# Side-chain requirements for a nanobody against PhnB

The site on the PhnB protein from Polyangia poses a mixed chemical problem. A helix presents methionine, valine, threonine and lysine, and a short loop leads from it into a strand that offers both nonpolar side chains and backbone polar groups. A binder has to cover the nonpolar surface while supplying hydrogen bonds to any polar groups that it shields from water.

Target sequence: MRFMMMMMSTEPSESDLPPDPKLGAAIGKFTVEMMKAGVVLMTGGLGPSSMATRIHLEGGVTSAVDGPFPESKELASGFAIIQVKSKEEALEYGRRFMAVHKEALGPSYQGVLEIRPLVGPEDLHR

Starting nanobody (VHH) sequence: QVQLQESGGGLVQPGGSLRLSCAASGTIVSLVTMGWYRQAPGKERELVASILNLGLTYYAESVEGRFTISRDNVKNTLYLQMNSLKPEDTAMYYCRDFFTDSWGQGTQVTVSS

Predicted starting complex, target first:
Amino acid sequence: MRFMMMMMSTEPSESDLPPDPKLGAAIGKFTVEMMKAGVVLMTGGLGPSSMATRIHLEGGVTSAVDGPFPESKELASGFAIIQVKSKEEALEYGRRFMAVHKEALGPSYQGVLEIRPLVGPEDLHR
Amino acid sequence: QVQLQESGGGLVQPGGSLRLSCAASGTIVSLVTMGWYRQAPGKERELVASILNLGLTYYAESVEGRFTISRDNVKNTLYLQMNSLKPEDTAMYYCRDFFTDSWGQGTQVTVSS
Repeated sequence: MRFMMMMMSTEPSESDLPPDPKLGAAIGKFTVEMMKAGVVLMTGGLGPSSMATRIHLEGGVTSAVDGPFPESKELASGFAIIQVKSKEEALEYGRRFMAVHKEALGPSYQGVLEIRPLVGPEDLHR
Repeated sequence: QVQLQESGGGLVQPGGSLRLSCAASGTIVSLVTMGWYRQAPGKERELVASILNLGLTYYAESVEGRFTISRDNVKNTLYLQMNSLKPEDTAMYYCRDFFTDSWGQGTQVTVSS
């Protein structure tokens, strides 16, 4: 089963501060553990929403809107695609990933990791 | 269609070196996780090394410090540099695209005196 894991961030502060080096090192270590299990298919980081453009189609007309998007609460900052045996395994990797953030950044850290299944042609008929 | 073609295997003495190549088409080696597996006779296929699209690498403990995975994004080719080879490195070596679950036909590495 394939899942997309998306790390969500809140605008507008999503890239104004230097990266926390403890978090970066801890994420790297956890990622190597996932690679040892052979479950990581693809990863990516996304630029802040200030670098983004949305194309709207309304009334048959397209328009482009540049960021940042301060009213949006579901701005993805990074993703991974994983292949695991079950949803429970994906959720366990997700819990461990968020525990890495808690450990590196402290118990007051708040964040959202969204885990969604990738759908194939078979799943579209269900 | 993804096609993976390994080359560079052969017969080598203990302590020698080989460089394996995996030429890819139908995929881009820098956009997905790529890796090298090996299978010795009578054993299960094992992951030797992998590289994420963003460049982070993994090595099996048995090869760490001796093997190096790399890629050439212009040639769309994955490499495995194998140094200080041991008889226990004798196996068929396979390139894998993790995203499409595609495999090459393999290249034989034989380390013997």

Residues are numbered sequentially along each chain, not by an antibody scheme. Target residues are labelled as such, and all others belong to the binder. Every structure here is computed, and every gain, loss or lack of change is likewise an estimate rather than a measurement.

In the starting model, T33 of CDR1 hydrogen-bonds to the backbone of target V40 and L41. In CDR2, L52, L56 and Y58 cover the helix, while N53 and L54 lie against the strand near target T43. In CDR3, F98 rests on target G38, and F99 reaches target R2, L41, M42 and I81. Each mutant is made from and compared with the parent sequence, meaning the best design up to that point.

## CDR2 along the helix and strand

Mutant 1 carries Y58M, and the predicted effect is neutral. Y58 lies against target M35 and K36, and methionine keeps these contacts while also reaching target V32. A flexible nonpolar chain appears able to stand in for the ring, but the wider contact brings no clear advantage, and the edit is not retained.

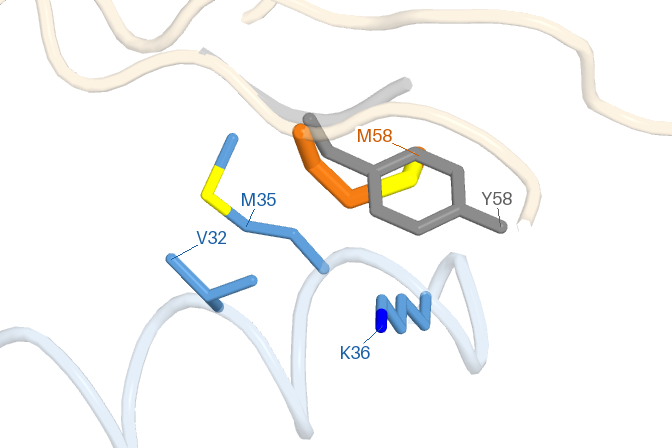
Y58M is shown beside target V32, M35 and K36, with the old side chain in gray, the new one in orange and the target's residues in blue. Here and below, any dashes link polar atoms that lie close in one sampled model; the description keeps to bonds found in a majority of the models.

In mutant 2, L52T is predicted to be harmless. Leucine contacts target M35 and V40, whereas the shorter threonine keeps only target M35. The contact with target V40 therefore seems dispensable. The parent sequence is unchanged.

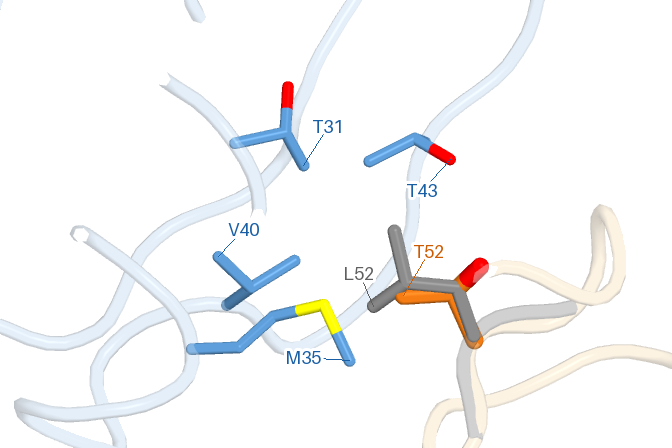
L52T is shown with target T31, M35, V40 and T43.

Mutant 3 combines L31I, N53F and L54M, with a strongly negative predicted effect. In the parent sequence, L31 grazes target M42, N53 hydrogen-bonds to the backbone and side chain of target T43, and L54 covers target T43 and G44. The mutant cannot be placed reliably on the target. Exchanging a small amide for a bulky ring at position 53 is a plausible cause, although no single edit is isolated.

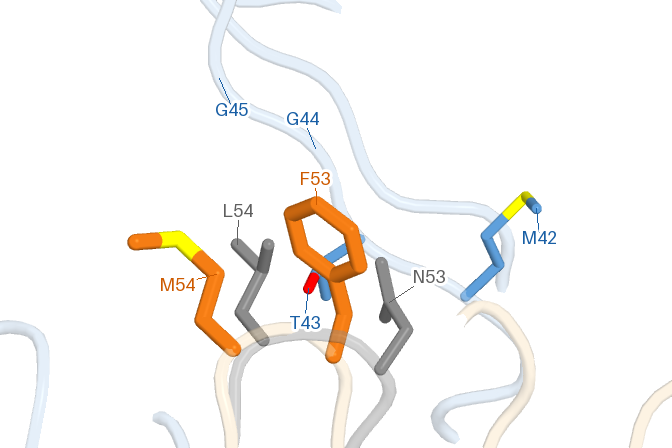
N53F and L54M are laid onto the earlier design's pose, near target M42, T43, G44 and G45.

## Position 99 at the strands and positions 58 and 59 at the helix

For mutant 4, which carries L31V, Y58M and F99Y, the predicted effect is negative. Position 31 remains at the margin of target M42, and M58 again adds target V32. Y99 preserves the backbone hydrogen bond to target R2 and the contacts with target M42 and I81, but loses target L41. Since Y58M alone is neutral, suspicion falls on the other edits.

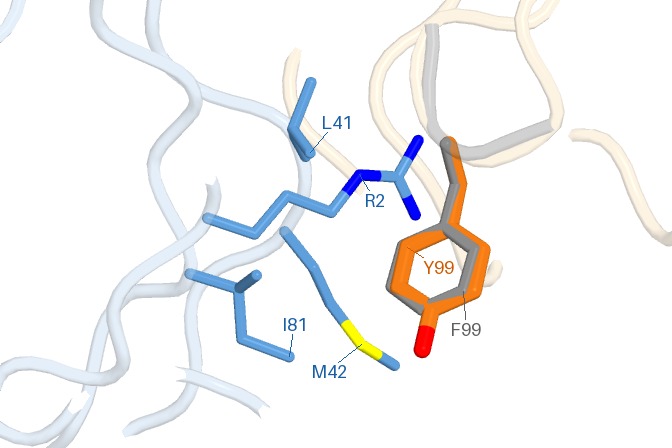
F99Y is shown with target R2, L41, M42 and I81.

Mutant 5 has only L31V and F99Y, a pair predicted to be harmful. As before, V31 makes little contact and Y99 gives up target L41, so the penalty does not require Y58M. The added hydroxyl may be awkward among these nonpolar side chains in this background, but a contribution from L31V cannot be excluded.

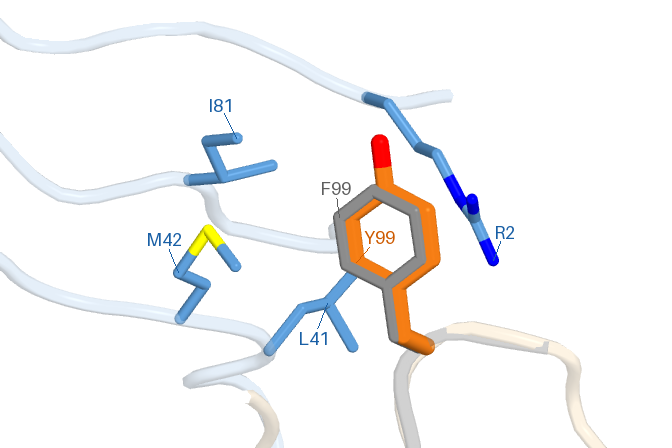
Target R2, L41, M42 and I81 are drawn around F99Y.

Mutant 6 joins Y58M with Y59I, and the predicted effect is positive. M58 spans target V32, M35 and K36, as in mutant 1. Y59 has no consistent contact with the target, and I59 only brushes target K36. The comparison with mutant 1 points to Y59I, alone or in concert with M58, though so light a contact does not explain the gain. Both edits enter the parent sequence.

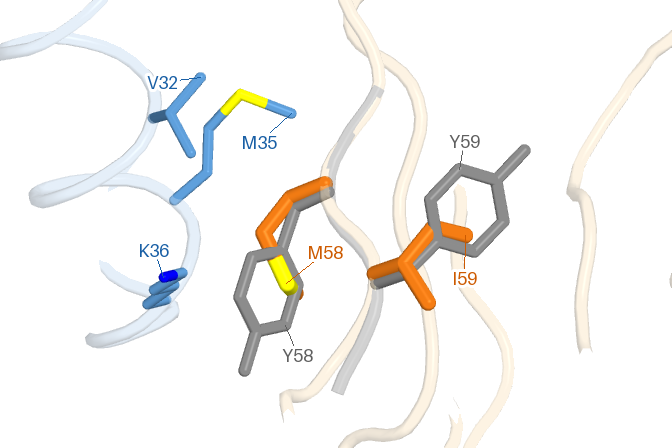
Y58M and Y59I are shown with target V32, M35 and K36.

## The helix face, the connecting loop and the rim

In mutant 7, L31F, I51K and L56F are together predicted to be very harmful. In the parent sequence, L56 sits against target T31, V32 and M35, while L31 and I51 make only glancing contacts. No dependable binding mode emerges for the mutant. A ring at position 56 may crowd the helix, and lysine at position 51 may put a charge where the nanobody fold normally buries a nonpolar group. These possibilities cannot be separated here.

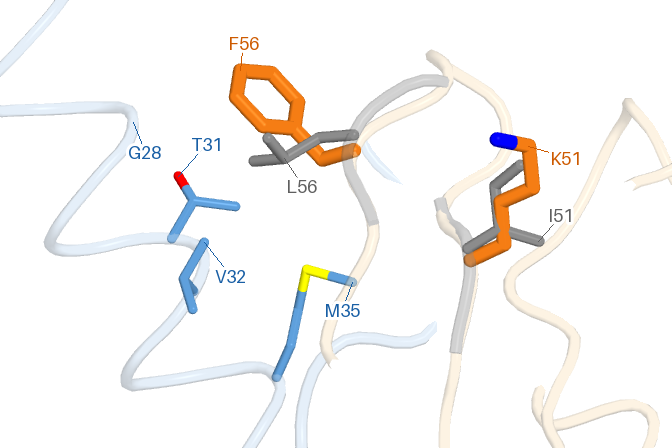
L56F and I51K are shown with target G28, T31, V32 and M35.

Mutant 8 carries F99Y alone, and its predicted effect is negative. In the current parent sequence, F99 makes a backbone hydrogen bond to target R2 and lies against target I81, and tyrosine does the same. The edit is thus unfavorable by itself in this background, for reasons that the contacts do not reveal.

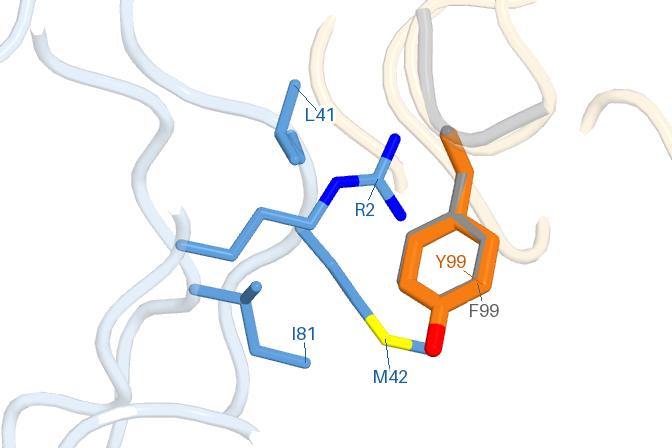
F99Y is drawn beside target R2, L41, M42 and I81.

The edits in mutant 9 are L54A and F98G, and they have a large negative predicted effect. Where L54 covers target T43 and G44, alanine scarcely reaches target T43. Glycine at position 98 loses the ring's contact with target G38 and only skims target R2 and L41. Because target G38 has no side chain, a flat ring can lie close to its backbone. Losing that fit, or loosening CDR3, could account for the result, although both truncations may contribute.

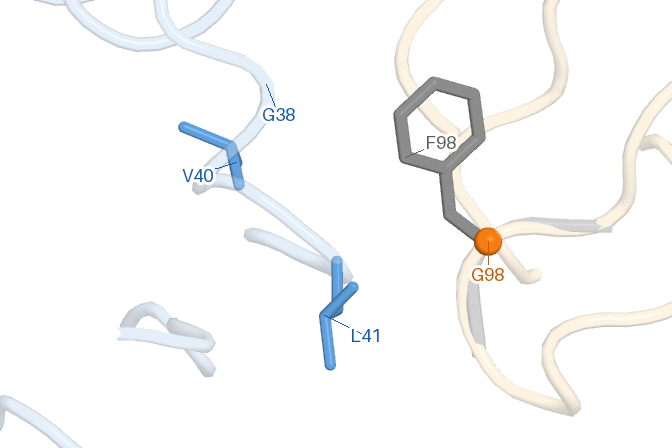
F98G is shown with target G38, V40 and L41.

Mutant 10 carries I28D, L54N and the reversion M58Y, which together are predicted to make little difference. Position 28 has no lasting contact either way, N54 keeps just a trace of contact with target T43, and Y58 relinquishes target V32. Unless opposing effects cancel, positions 28 and 54 accept polar side chains. None of these edits is carried forward.

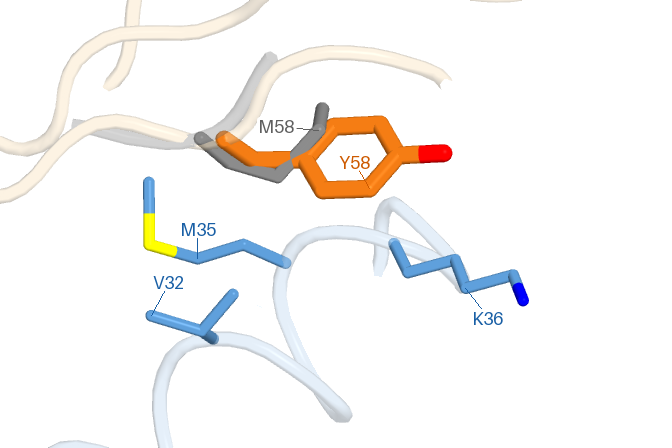
M58Y is shown with target V32, M35 and K36.

The single edit in mutant 11, L54D, is predicted to be harmless. Leucine's contacts with target T43 and G44 disappear, and aspartate forms no stable replacement. Those contacts seem to be worth little, perhaps because the position lies at the rim, where a carboxylate can remain in water. The parent sequence keeps L54.

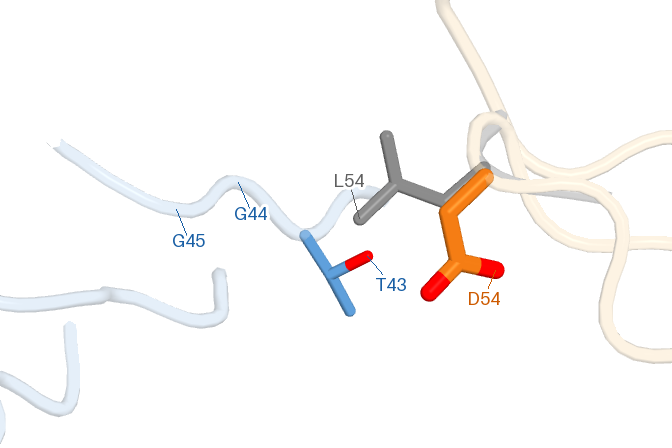
L54D is shown with target T43, G44 and G45.

Mutant 12 pairs the reversion I59Y with F98Y, and the predicted effect is negative. Either residue at position 59 just grazes target K36, while Y98 keeps target G38 and adds target L41. No lost contact explains the decline. Undoing Y59I is a reasonable suspect in view of mutant 6, but the new hydroxyl at position 98 may also carry a cost.

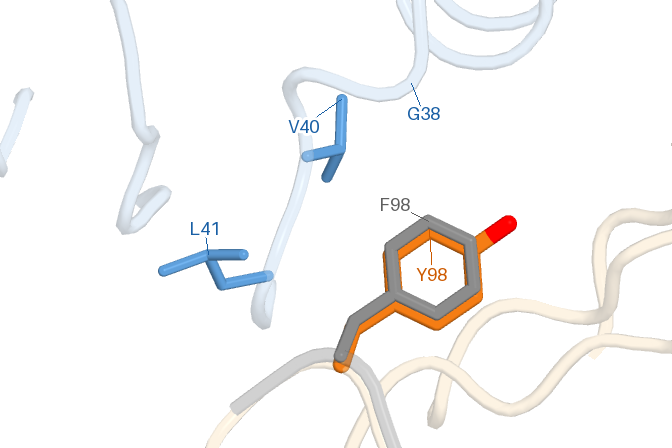
F98Y is shown with target G38, V40 and L41.

## CDR1 and its neighbors along the strand

In mutant 13, the binder edits L31F and V32I are predicted to be harmful. Before and after, these positions make only slight contact with target M42 and L41, respectively. Elsewhere, N53 gains target M42 and F99 gains target L41. The larger side chains may shift how the loops sit, but the added contacts do not explain the loss, and they show that more contact need not mean a better design.

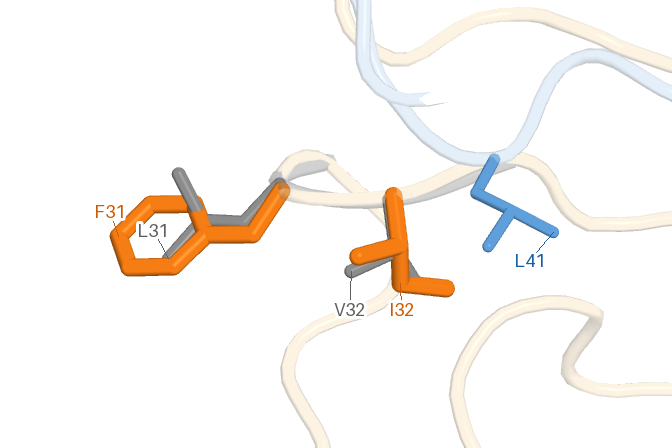
The binder edits V32I and L31F are shown with target L41.

Mutant 14 brings together L31V, L54D and F99Y, with a positive predicted effect. V31 lightly meets target T43 as well as target M42, and D54 gives up leucine's strand contacts. Y99 keeps the backbone hydrogen bond to target R2 and the contact with target I81, and adds target M42. All three edits pass into the parent sequence.

The parts do not anticipate this result. On the same background, F99Y alone is negative and L54D alone is neutral, and L31V with F99Y is negative on the starting sequence. Y99 also contacts target M42 in mutants 4 and 5, so that contact is not a sufficient explanation. One possibility is that releasing position 54 lets V31 and Y99 settle more favorably.

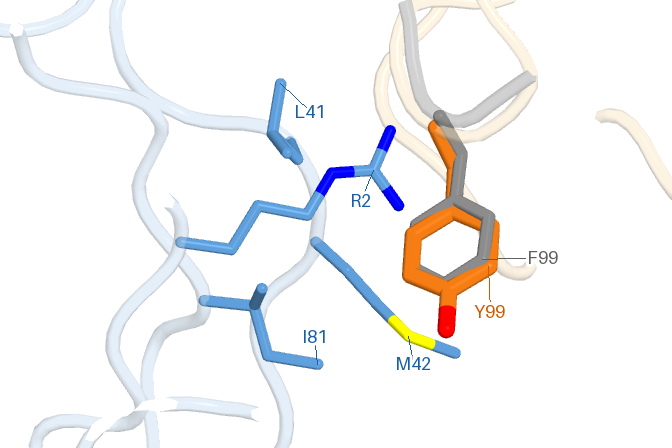
F99Y appears with target R2, L41, M42 and I81.

## Around target M35 and the strand backbone

For mutant 15, with L56I and M58W, the predicted effect is strongly negative. L56 and M58 jointly cover target T31, V32, M35 and K36, and after the edits the binder's placement becomes uncertain. Isoleucine branches closer to the backbone than leucine, and tryptophan is much bulkier than methionine, so either could spoil a close fit to the helix.

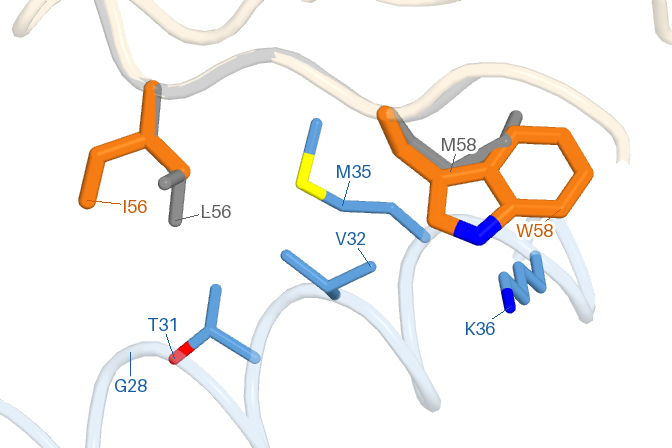
M58W and L56I are laid onto the earlier design's pose, beside target G28, T31, V32, M35 and K36.

Mutant 16 carries L52I, which is predicted to be helpful. Isoleucine keeps target M35 and loses target V40, as threonine does in mutant 2. Beyond the edited position, V31 now rests against target M42 and L56 extends to target G28, while N53 loses its hydrogen bonds to target T43. The change in branching may reseat the binder so that closer nonpolar packing outweighs those bonds. L52I joins the parent sequence.

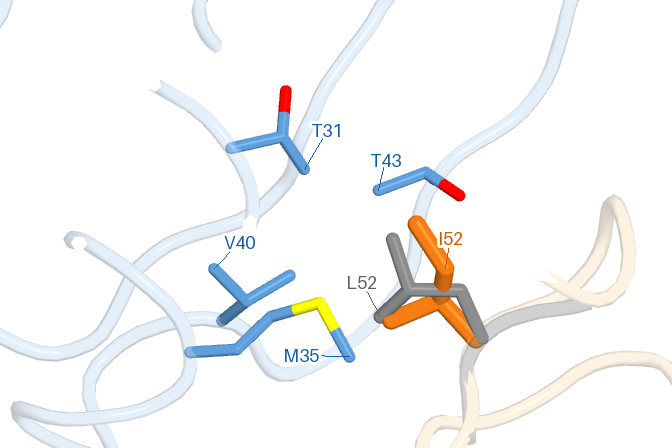
L52I is shown with target T31, M35, V40 and T43.

In mutant 17, S50R and L56Y are predicted to be severely harmful. The small S50 only brushes target M35, and L56 fits against target G28, T31, V32 and M35. The mutant yields no trustworthy complex. Both replacements are larger and bring a charged or polar group toward a mostly nonpolar patch, so crowding or poor solvation is plausible at either position.

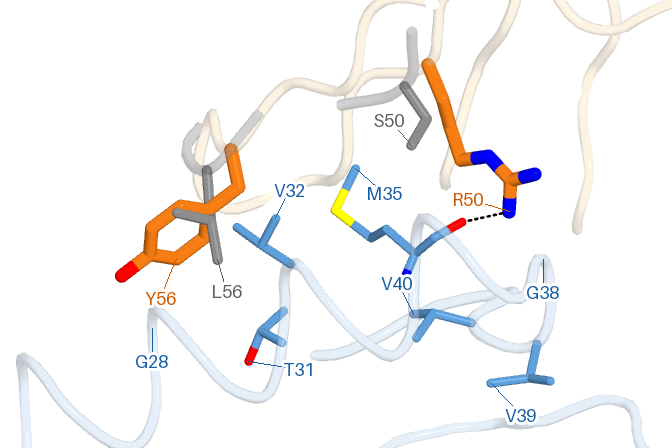
L56Y and S50R are shown with target G28, T31, V32, M35, G38, V39 and V40.

Mutant 18 carries T33E, and the predicted effect is strongly negative. T33 hydrogen-bonds to the backbone of target V40 and L41, pairs its own backbone with that of target L41, and lies against the same residue. With glutamate, the model finds no well-defined placement. Glutamate is longer and its carboxylate cannot donate a hydrogen bond as the threonine hydroxyl can, so it probably disrupts this close approach to the strand.

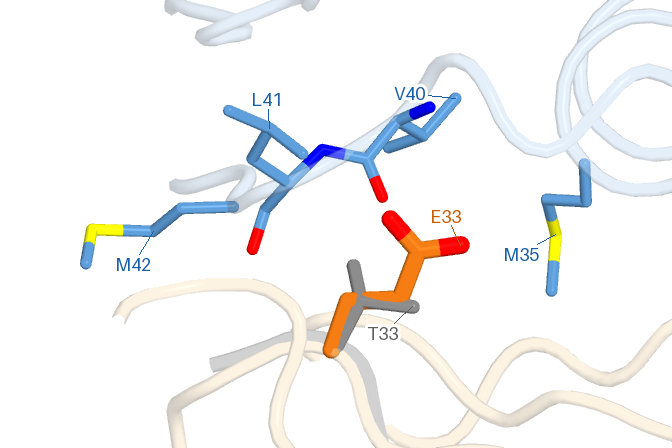
T33E is laid onto the earlier design's pose, with target M35, V40, L41 and M42.

## The interface as a whole

The best design overall is mutant 16: QVQLQESGGGLVQPGGSLRLSCAASGTIVSVVTMGWYRQAPGKERELVASIINDGLTMIAESVEGRFTISRDNVKNTLYLQMNSLKPEDTAMYYCRDFYTDSWGQGTQVTVSS

It differs from the starting nanobody by L31V, L52I, L54D, Y58M, Y59I and F99Y. The combined predicted effect is strongly positive, and the interface is modelled with confidence.

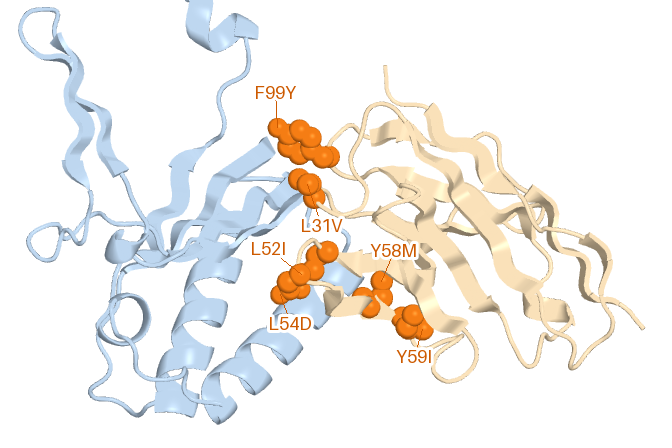
The whole final complex is shown with the target in pale blue, the binder in pale orange and the side chains that differ from the start as orange spheres.

Along the strand, the predictions favor threonine at position 33, where a small hydroxyl-bearing residue can bond to the backbone of target V40 and L41. It is flanked by compact residues, V31 on target M42 and N53 on target T43, although the hydrogen bonds of N53 are not indispensable. Over the helix, they favor medium-sized nonpolar side chains, with I52, L56 and M58 converging on target M35. Position 58 also accepts tyrosine, and isoleucine is favored at position 59 despite its slight contact.

In CDR3, the preferred design has aromatic rings, F98 over target G38 and L41 and Y99 against target M42 and I81, with a backbone hydrogen bond from Y99 to target R2. Tyrosine at position 99 is favored only in the company of V31 and D54, and position 54 itself need not touch the target.

The clearest single edit to avoid is T33E. With less certainty, because the edits occur in combinations, the predictions also disfavor long charged residues at positions 50 and 51, aromatic rings at 31, 53 and 56, isoleucine at 56 together with tryptophan at 58, and removal of the ring at 98.